# Substitutions in a minibinder against an archaeal THUMP domain-containing protein

The target is a THUMP domain-containing protein from Candidatus Bathyarchaeota archaeon RBG_16_57_9.

Target sequence: MIGLISCESELKRLIGDTGTVSSFVGGFEINVLDGELFPWEIVLEVLLALPHEVWVKRFEGSLVIKTKPPGF

Starting minibinder: MSSSSASMKLRRKKSKGKDVIEVEIEFKNENEKDSITLKVDLDKFSKFLKKLAKNIDDIFTKKLEEPVEVKSLEEAKEVAKKILEELSQ

Computed backbone of the complex, before any changes:
Amino acid sequence: MIGLISCESELKRLIGDTGTVSSFVGGFEINVLDGELFPWEIVLEVLLALPHEVWVKRFEGSLVIKTKPPGF
Amino acid sequence: MSSSSASMKLRRKKSKGKDVIEVEIEFKNENEKDSITLKVDLDKFSKFLKKLAKNIDDIFTKKLEEPVEVKSLEEAKEVAKKILEELSQ
Repeated sequence: MIGLISCESELKRLIGDTGTVSSFVGGFEINVLDGELFPWEIVLEVLLALPHEVWVKRFEGSLVIKTKPPGF
Repeated sequence: MSSSSASMKLRRKKSKGKDVIEVEIEFKNENEKDSITLKVDLDKFSKFLKKLAKNIDDIFTKKLEEPVEVKSLEEAKEVAKKILEELSQ
């Protein structure tokens, strides 16, 4: 039932003010603004349920989560 | 400033009937690319990421700003592995 649009809305709801969510064709970019309050476990659970690659990277002193479909 | 970088690729996996996260930590500098793979519980890895986000400059910048040597790259990989294991319990 949950598609990418539904997933983005759910991610934004879960993340609230602790980060930002941007979507691209087939993927998400999540910037973590408050890493202590950011809901890491549930966010990762949602993202890892998608058929996407999930990456956590450092960008300018903070963590960024990126996802993309395989082959893109 | 160091030109080293690190990133983590995550995969959901089952081990002995329990959900675990396979974490592939990729390290690279100007001349080398290497990686290590760890399996951790999602719960423990989430706690690690929470601590990492709080102390990111102390953990990654400090360890990855060391002079680039063959020993330095291997040392950074071992330190990251220890940190992940220690914080993940």

All structures and outcomes here are computed, and none is measured by experiment.

## Step 1: L10K + L42G

In the L10K + L42G variant, the predicted interaction with the target is weakened. The binder's Leu10, on strand 1, packs against target Val54 and Val56 and makes a backbone hydrogen bond with Val54. Leu42, on helix 1, rests on target Glu41, Leu44 and Glu45. The variant has no reliable pose, plausibly because both substitutions remove hydrophobic packing. The starting sequence remains the working design.

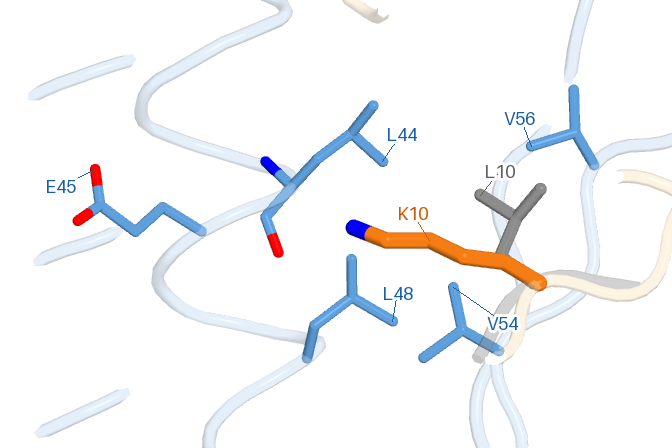
L10K near target Leu44, Val54 and Val56, with the old side chain gray, the new one orange and target residues blue. These views use one predicted model apiece and draw its polar contacts as dashes; the text goes by what most predictions agree on, which may be fewer bonds.

## Step 2: D57E + T61K + L64M

In this binder, D57E + T61K + L64M boosts predicted binding. All three lie on helix 1. Asp57 only grazes target Gly61, whereas the longer Glu57 hydrogen-bonds to the backbone of target Gly35, despite the like charge of nearby Asp34. Binder positions 61 and 64 make no lasting contact before or after. The new bond may help, though it is not tested alone. This becomes the working design.

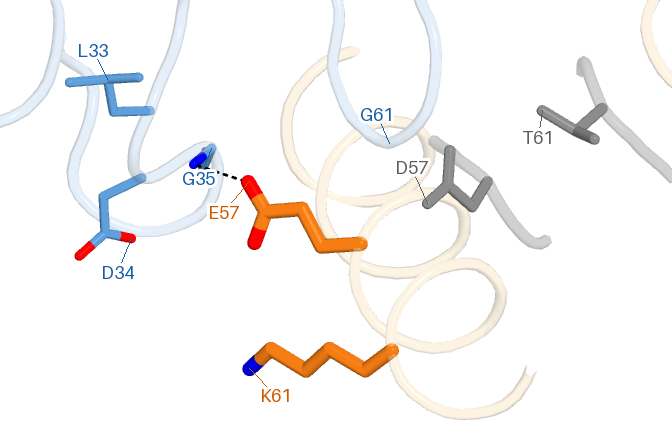
D57E and T61K with target Asp34, Gly35 and Gly61.

## Step 3: K9I + R12T + F60R

K9I + R12T + F60R is predicted to be strongly detrimental to binding. On strand 1, Lys9 forms a salt bridge with target Glu53 and lies against Trp55, while Arg12 is marginal. Phe60, on helix 1, packs against target Glu60 and Gly61. No dependable pose emerges. Isoleucine cannot keep the salt bridge, which may be part of the cost.

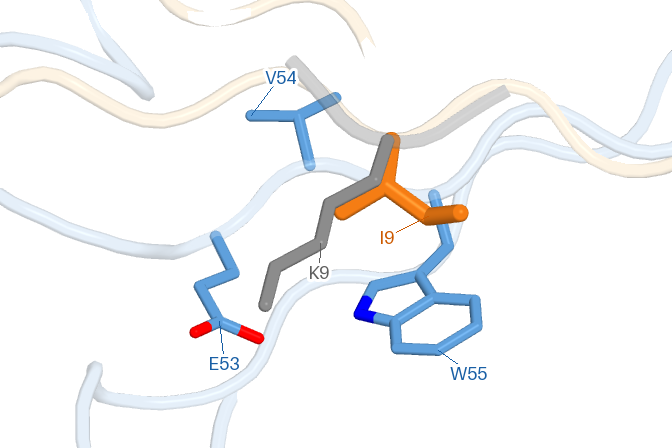
K9I beside target Glu53, Val54 and Trp55.

## Step 4: E57A + E69D

The sequence containing E57A + E69D is expected to bind more loosely. Ala57 loses the hydrogen bond to target Gly35, and position 69 stays clear of the target. The pose shifts: strand 1 gains contacts, but Leu10 leaves target Val56 and Leu42 leaves Glu41 and Leu44. The result fits a useful role for the binder's Glu57, which stays.

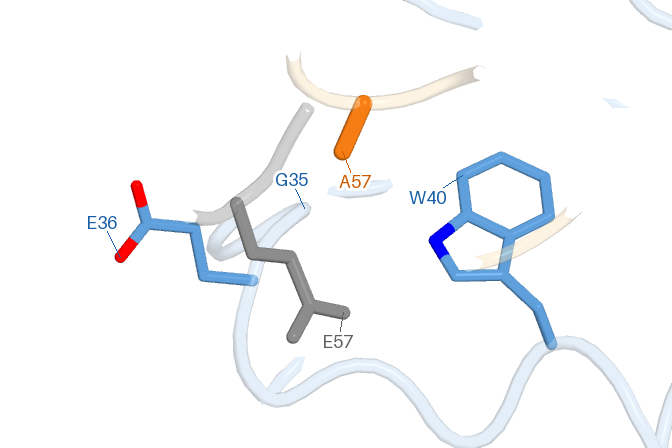
E57A near target Gly35, Glu36 and Trp40.

## Step 5: F45L + L49A + A53L

For F45L + L49A + A53L, the computed effect on binding is highly unfavorable. Along helix 1, Phe45 brushes target Leu44, Leu49 packs on Trp40, and Ala53 fits against Gly35 and Leu63. The variant cannot be placed with confidence. Shrinking two side chains while enlarging a third probably spoils the fit of this helix face.

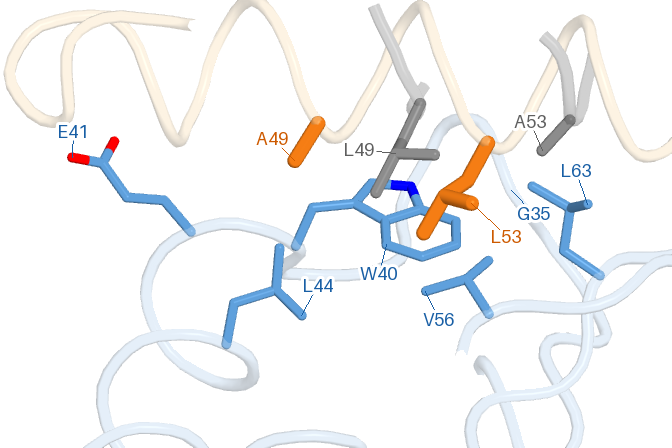
A53L and L49A with target Gly35, Trp40 and Leu63.

## Step 6: K9I + L10Y + F60E

In the K9I + L10Y + F60E variant, the modelled interaction is greatly weakened, and the pose is uncertain. Lys9 again gives up its charge, tyrosine brings a bulky polar ring where Leu10 meets target Leu44, Val54 and Val56, and the binder's Phe60 becomes an acid near target Glu60. Any of these could be responsible.

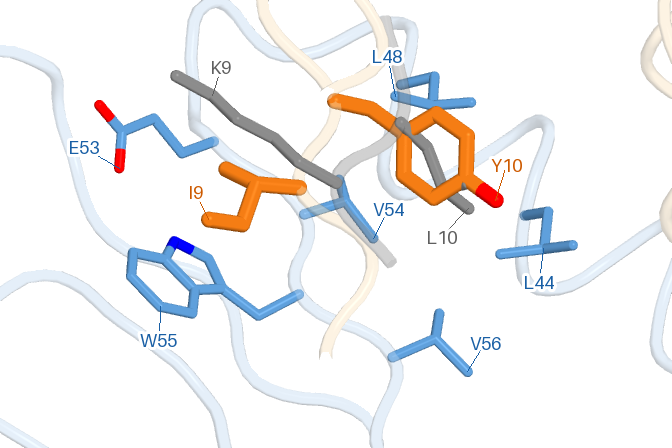
L10Y and K9I with target Leu44, Glu53, Val54, Trp55 and Val56.

## Step 7: R12W + F60T

R12W + F60T leaves predicted binding about the same. Trp12 packs on target Leu48 and hydrogen-bonds to its backbone, where Arg12 makes only glancing contact. Thr60 loses most of the phenylalanine's packing and just reaches target Gly61. A gain and a loss may cancel, or both may be minor. Neither substitution is kept.

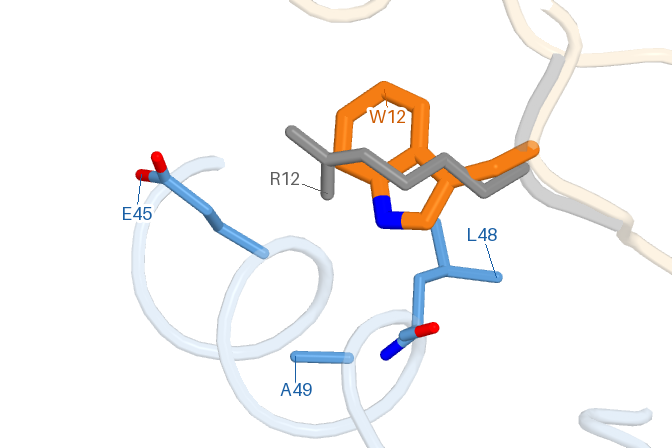
R12W near target Glu45, Leu48 and Ala49.

## Step 8: F60N + E69L

Applied to this binder, F60N + E69L is predicted to be roughly neutral. Asn60 trades ring packing for a hydrogen bond to the backbone of target Gly61, and Leu69 comes just within reach of target Arg58. In this pose, binder position 60 apparently tolerates a small, uncharged polar residue. The working design is unchanged.

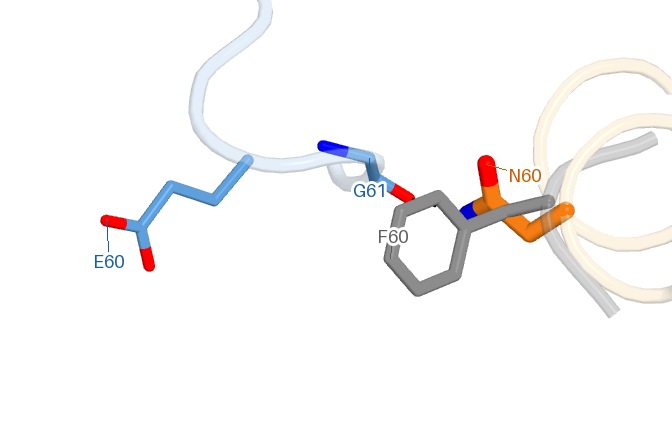
F60N beside target Glu60 and Gly61.

## Step 9: L10F + K54E + E57D

The sequence containing L10F + K54E + E57D is expected to bind less tightly, and no credible pose is found. Phenylalanine may be too large for Leu10's place among target Leu44, Val54 and Val56. On helix 1, K54E reverses a charge beside target Glu36, inviting repulsion, and E57D shortens the side chain that reaches Gly35.

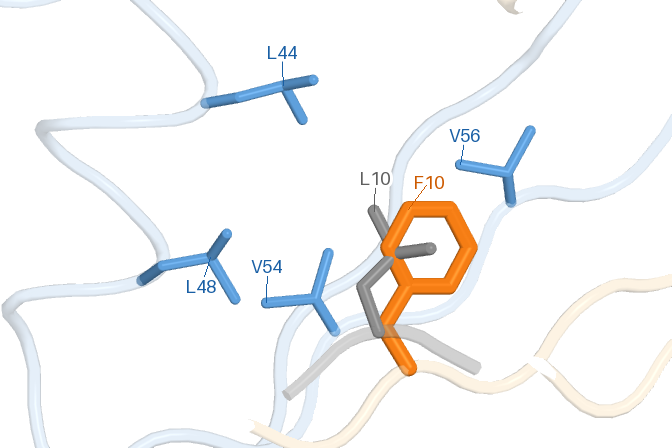
L10F among target Leu44, Leu48, Val54 and Val56.

## Step 10: K50W + F60W + E75Y

With K50W + F60W + E75Y, the computed effect on binding is very unfavorable. Lys50, on helix 1, lies against target Glu36 and Trp40, Phe60 sits by target Gly61, and Glu75, on helix 2, is off the interface. The variant has no trustworthy placement. Two bulky indole rings may crowd helix 1 away from the target.

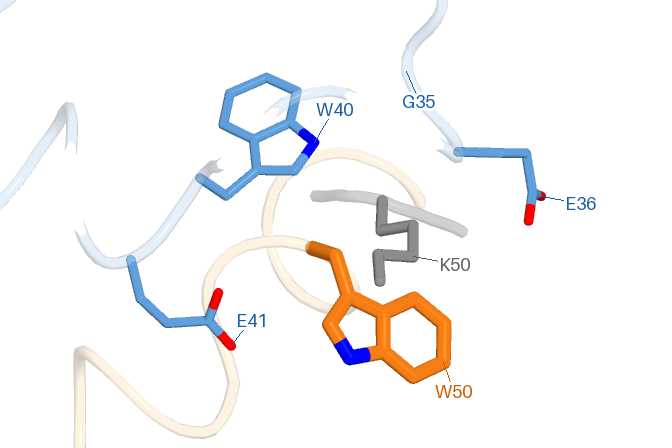
K50W near target Glu36, Trp40 and Glu41.

## Step 11: K9R + R11A + S46K

In the K9R + R11A + S46K variant, the predicted interaction is strengthened. On helix 1, Ser46 touches target Trp40 and Glu41, whereas Lys46 forms a salt bridge with Glu45. Arg9 keeps the contact with target Trp55 but not the bridge to Glu53, against which Ala11 now packs. The pose shifts, moving Leu10 from the target's valines to Leu48, which Phe45 also meets. Better charge pairing with the acidic target helix may contribute. All three substitutions enter the working design.

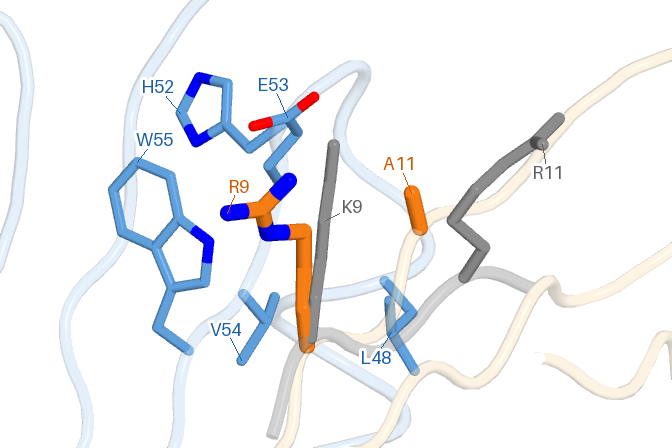
K9R and R11A with target Leu48, Glu53 and Trp55.

## Step 12: R9Q + L10K + A53Q

In this binder, R9Q + L10K + A53Q sharply reduces predicted binding. Arg9 lies on target Trp55, Leu10 on Leu48, and Ala53 on Trp40. The variant's pose is unresolved. As in step 1, lysine puts a charge at a hydrophobic contact, and Gln53 may also need more room than the alanine occupies.

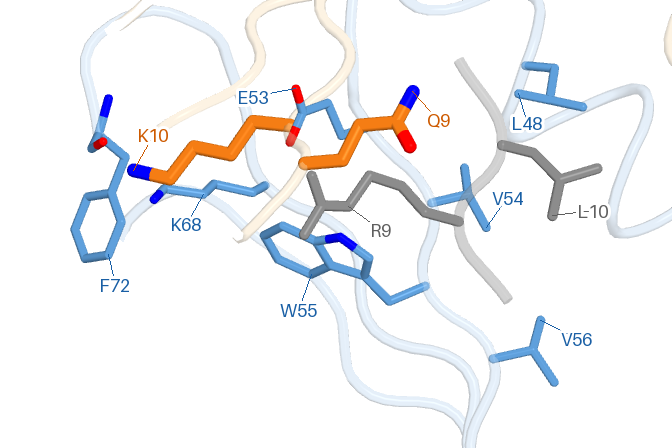
L10K and R9Q with target Leu48, Glu53, Val54 and Trp55.

## Step 13: L10M + A11L + E57K

L10M + A11L + E57K is predicted to be highly detrimental to binding. Met10 keeps the backbone bond to target Val54 but packs on Leu44 and Val54 instead of Leu48. Leu11 adds a contact with target Pro70, the binder's residue 57 moves from target Leu63 to Glu36, and Phe60 loses target Val56. These exchanges do not readily explain so large a drop.

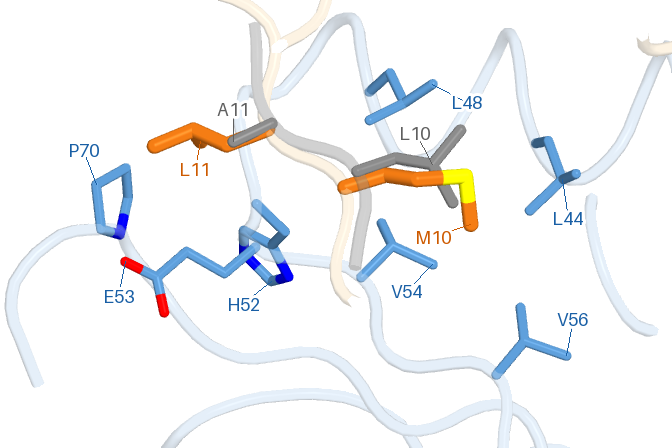
L10M and A11L with target Leu44, Glu53, Val54 and Pro70.

## Step 14: V68I + V79I

The sequence containing V68I + V79I is expected to bind more tightly. Neither position, on helices 1 and 2 respectively, has a persistent target contact before or after, but the binder's Lys50 gains a salt bridge with target Glu41. The effect seems indirect, perhaps through better packing within the binder. Both isoleucines are carried forward.

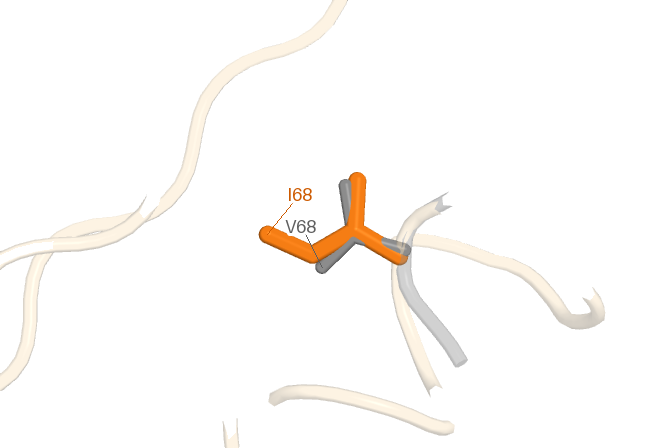
V68I, with no target residue close enough to be drawn.

## Step 15: S7N + L52R + K61N

For S7N + L52R + K61N, the computed effect on binding is strongly unfavorable. The original residues touch the target only lightly: Ser7 at Trp55 through Lys57, Leu52 at Leu44, and Lys61 at Arg58. No convincing pose remains. Such light contacts explain little, though Arg52 might disturb the hydrophobic packing of helix 1.

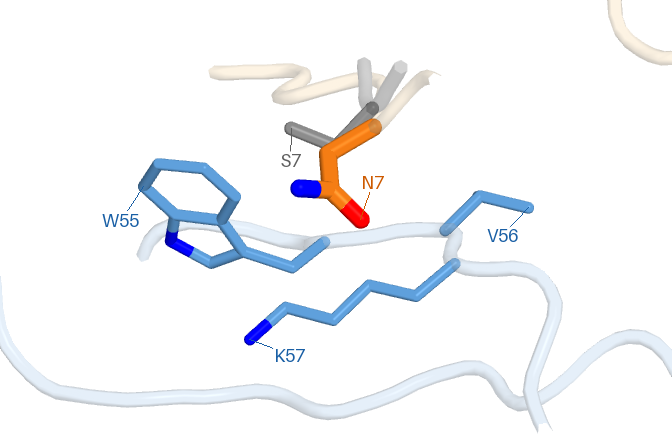
S7N beside target Trp55, Val56 and Lys57.

## Step 16: M8I + R9F + K46S

In the M8I + R9F + K46S variant, the modelled interaction is much weaker. Ile8 preserves the backbone bond to target Val56. Phe9 packs on target Glu53 and Trp55 but lacks the Glu53 salt bridge that Arg9 makes by now. Ser46 replaces bridges to target Glu41 and Glu45 with a hydrogen bond to Glu41, and Lys50 loses its bridge too. Lost charge pairing is the likely cause.

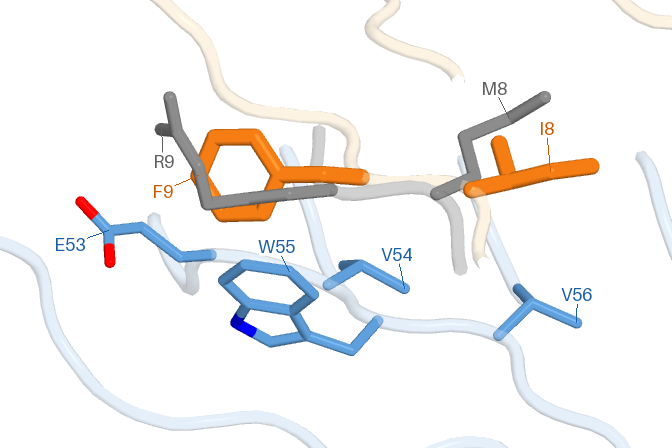
R9F and M8I along target Glu53 through Val56.

## Step 17: L49W + F60Y

In this binder, L49W + F60Y greatly reduces predicted binding, leaving no well-defined pose. Leu49 now nestles against target Glu41, Leu44 and Glu45, where tryptophan may not fit. Phe60 now packs on target Val56 and Leu63, a nonpolar setting that may suit tyrosine's hydroxyl poorly.

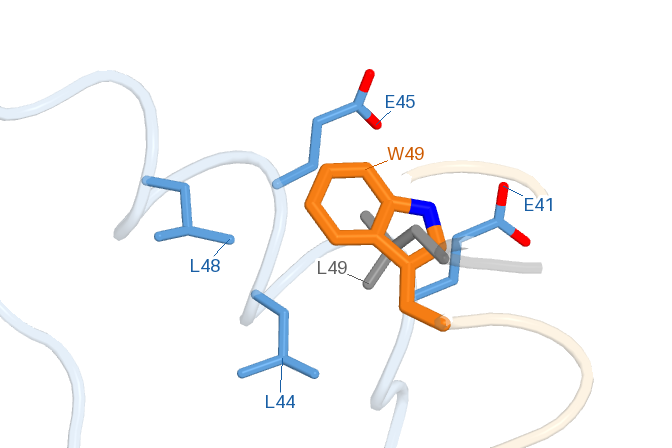
L49W against target Glu41, Leu44, Glu45 and Leu48.

## Step 18: E26L + N29A

Applied to this binder, E26L + N29A is predicted to be beneficial. On strand 2, Glu26 only skims target Trp55, whereas Leu26 packs against it, and position 29 remains off the interface. Covering the aromatic ring with a nonpolar side chain plausibly helps, although N29A may contribute. Both substitutions are kept.

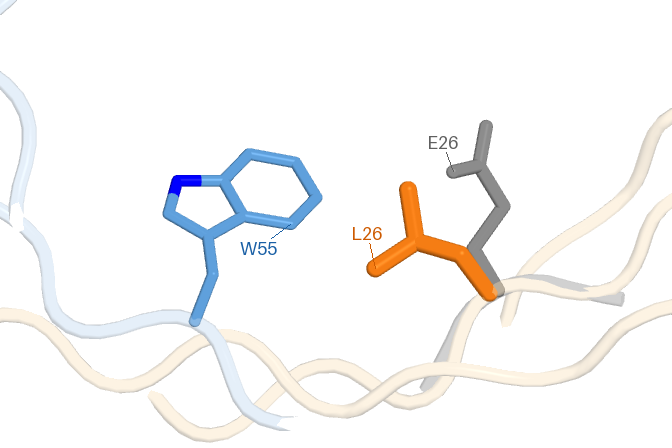
E26L beside target Trp55.

## The final design

The step 18 design is the best overall, with a confidently modelled interface and far better predicted binding than the start.

Final sequence: MSSSSASMRLARKKSKGKDVIEVEILFKAENEKDSITLKVDLDKFKKFLKKLAKNIEDIFKKKMEEPIEVKSLEEAKEIAKKILEELSQ

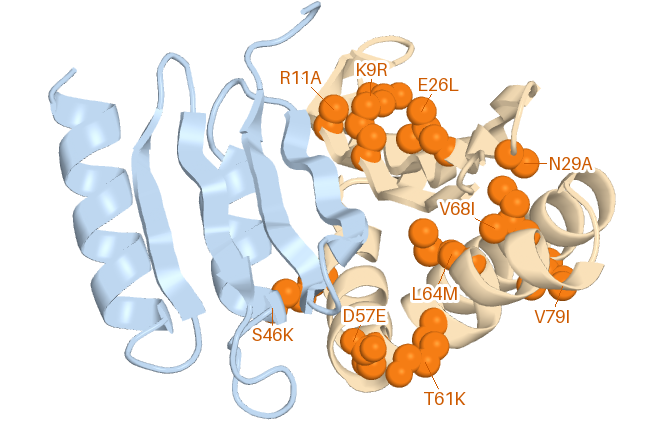
The final complex, with the target pale blue, the binder pale orange and side chains that differ from the start as orange spheres.

## What the target wants from a binder

The predictions favor a binder strand that pairs with the target's, with the backbones of Met8 and Leu10 bonded to target Val56 and Val54. They favor leucine at position 10, arginine at 9 to meet target Glu53 and Trp55, and a nonpolar residue at 26 against Trp55.

On helix 1, they favor Phe45 and Leu49 against target Leu48 and Leu44, compact Ala53 and Ile56 against Trp40, and Phe60 against Val56 and Leu63. Complementary charges complete the interface: Lys46 and Lys50 pair with target Glu45 and Glu41, and Glu57 and Glu65 with target Arg58.

The predictions disfavor replacing Leu10, removing the positive charge at 9 or 46, enlarging Ala53, and placing tryptophan at 49 or 50. Position 60 tolerates threonine or asparagine in an earlier pose, but variants with a charge or a larger ring there fare badly. Every step combines substitutions, so these preferences for single positions remain inferences.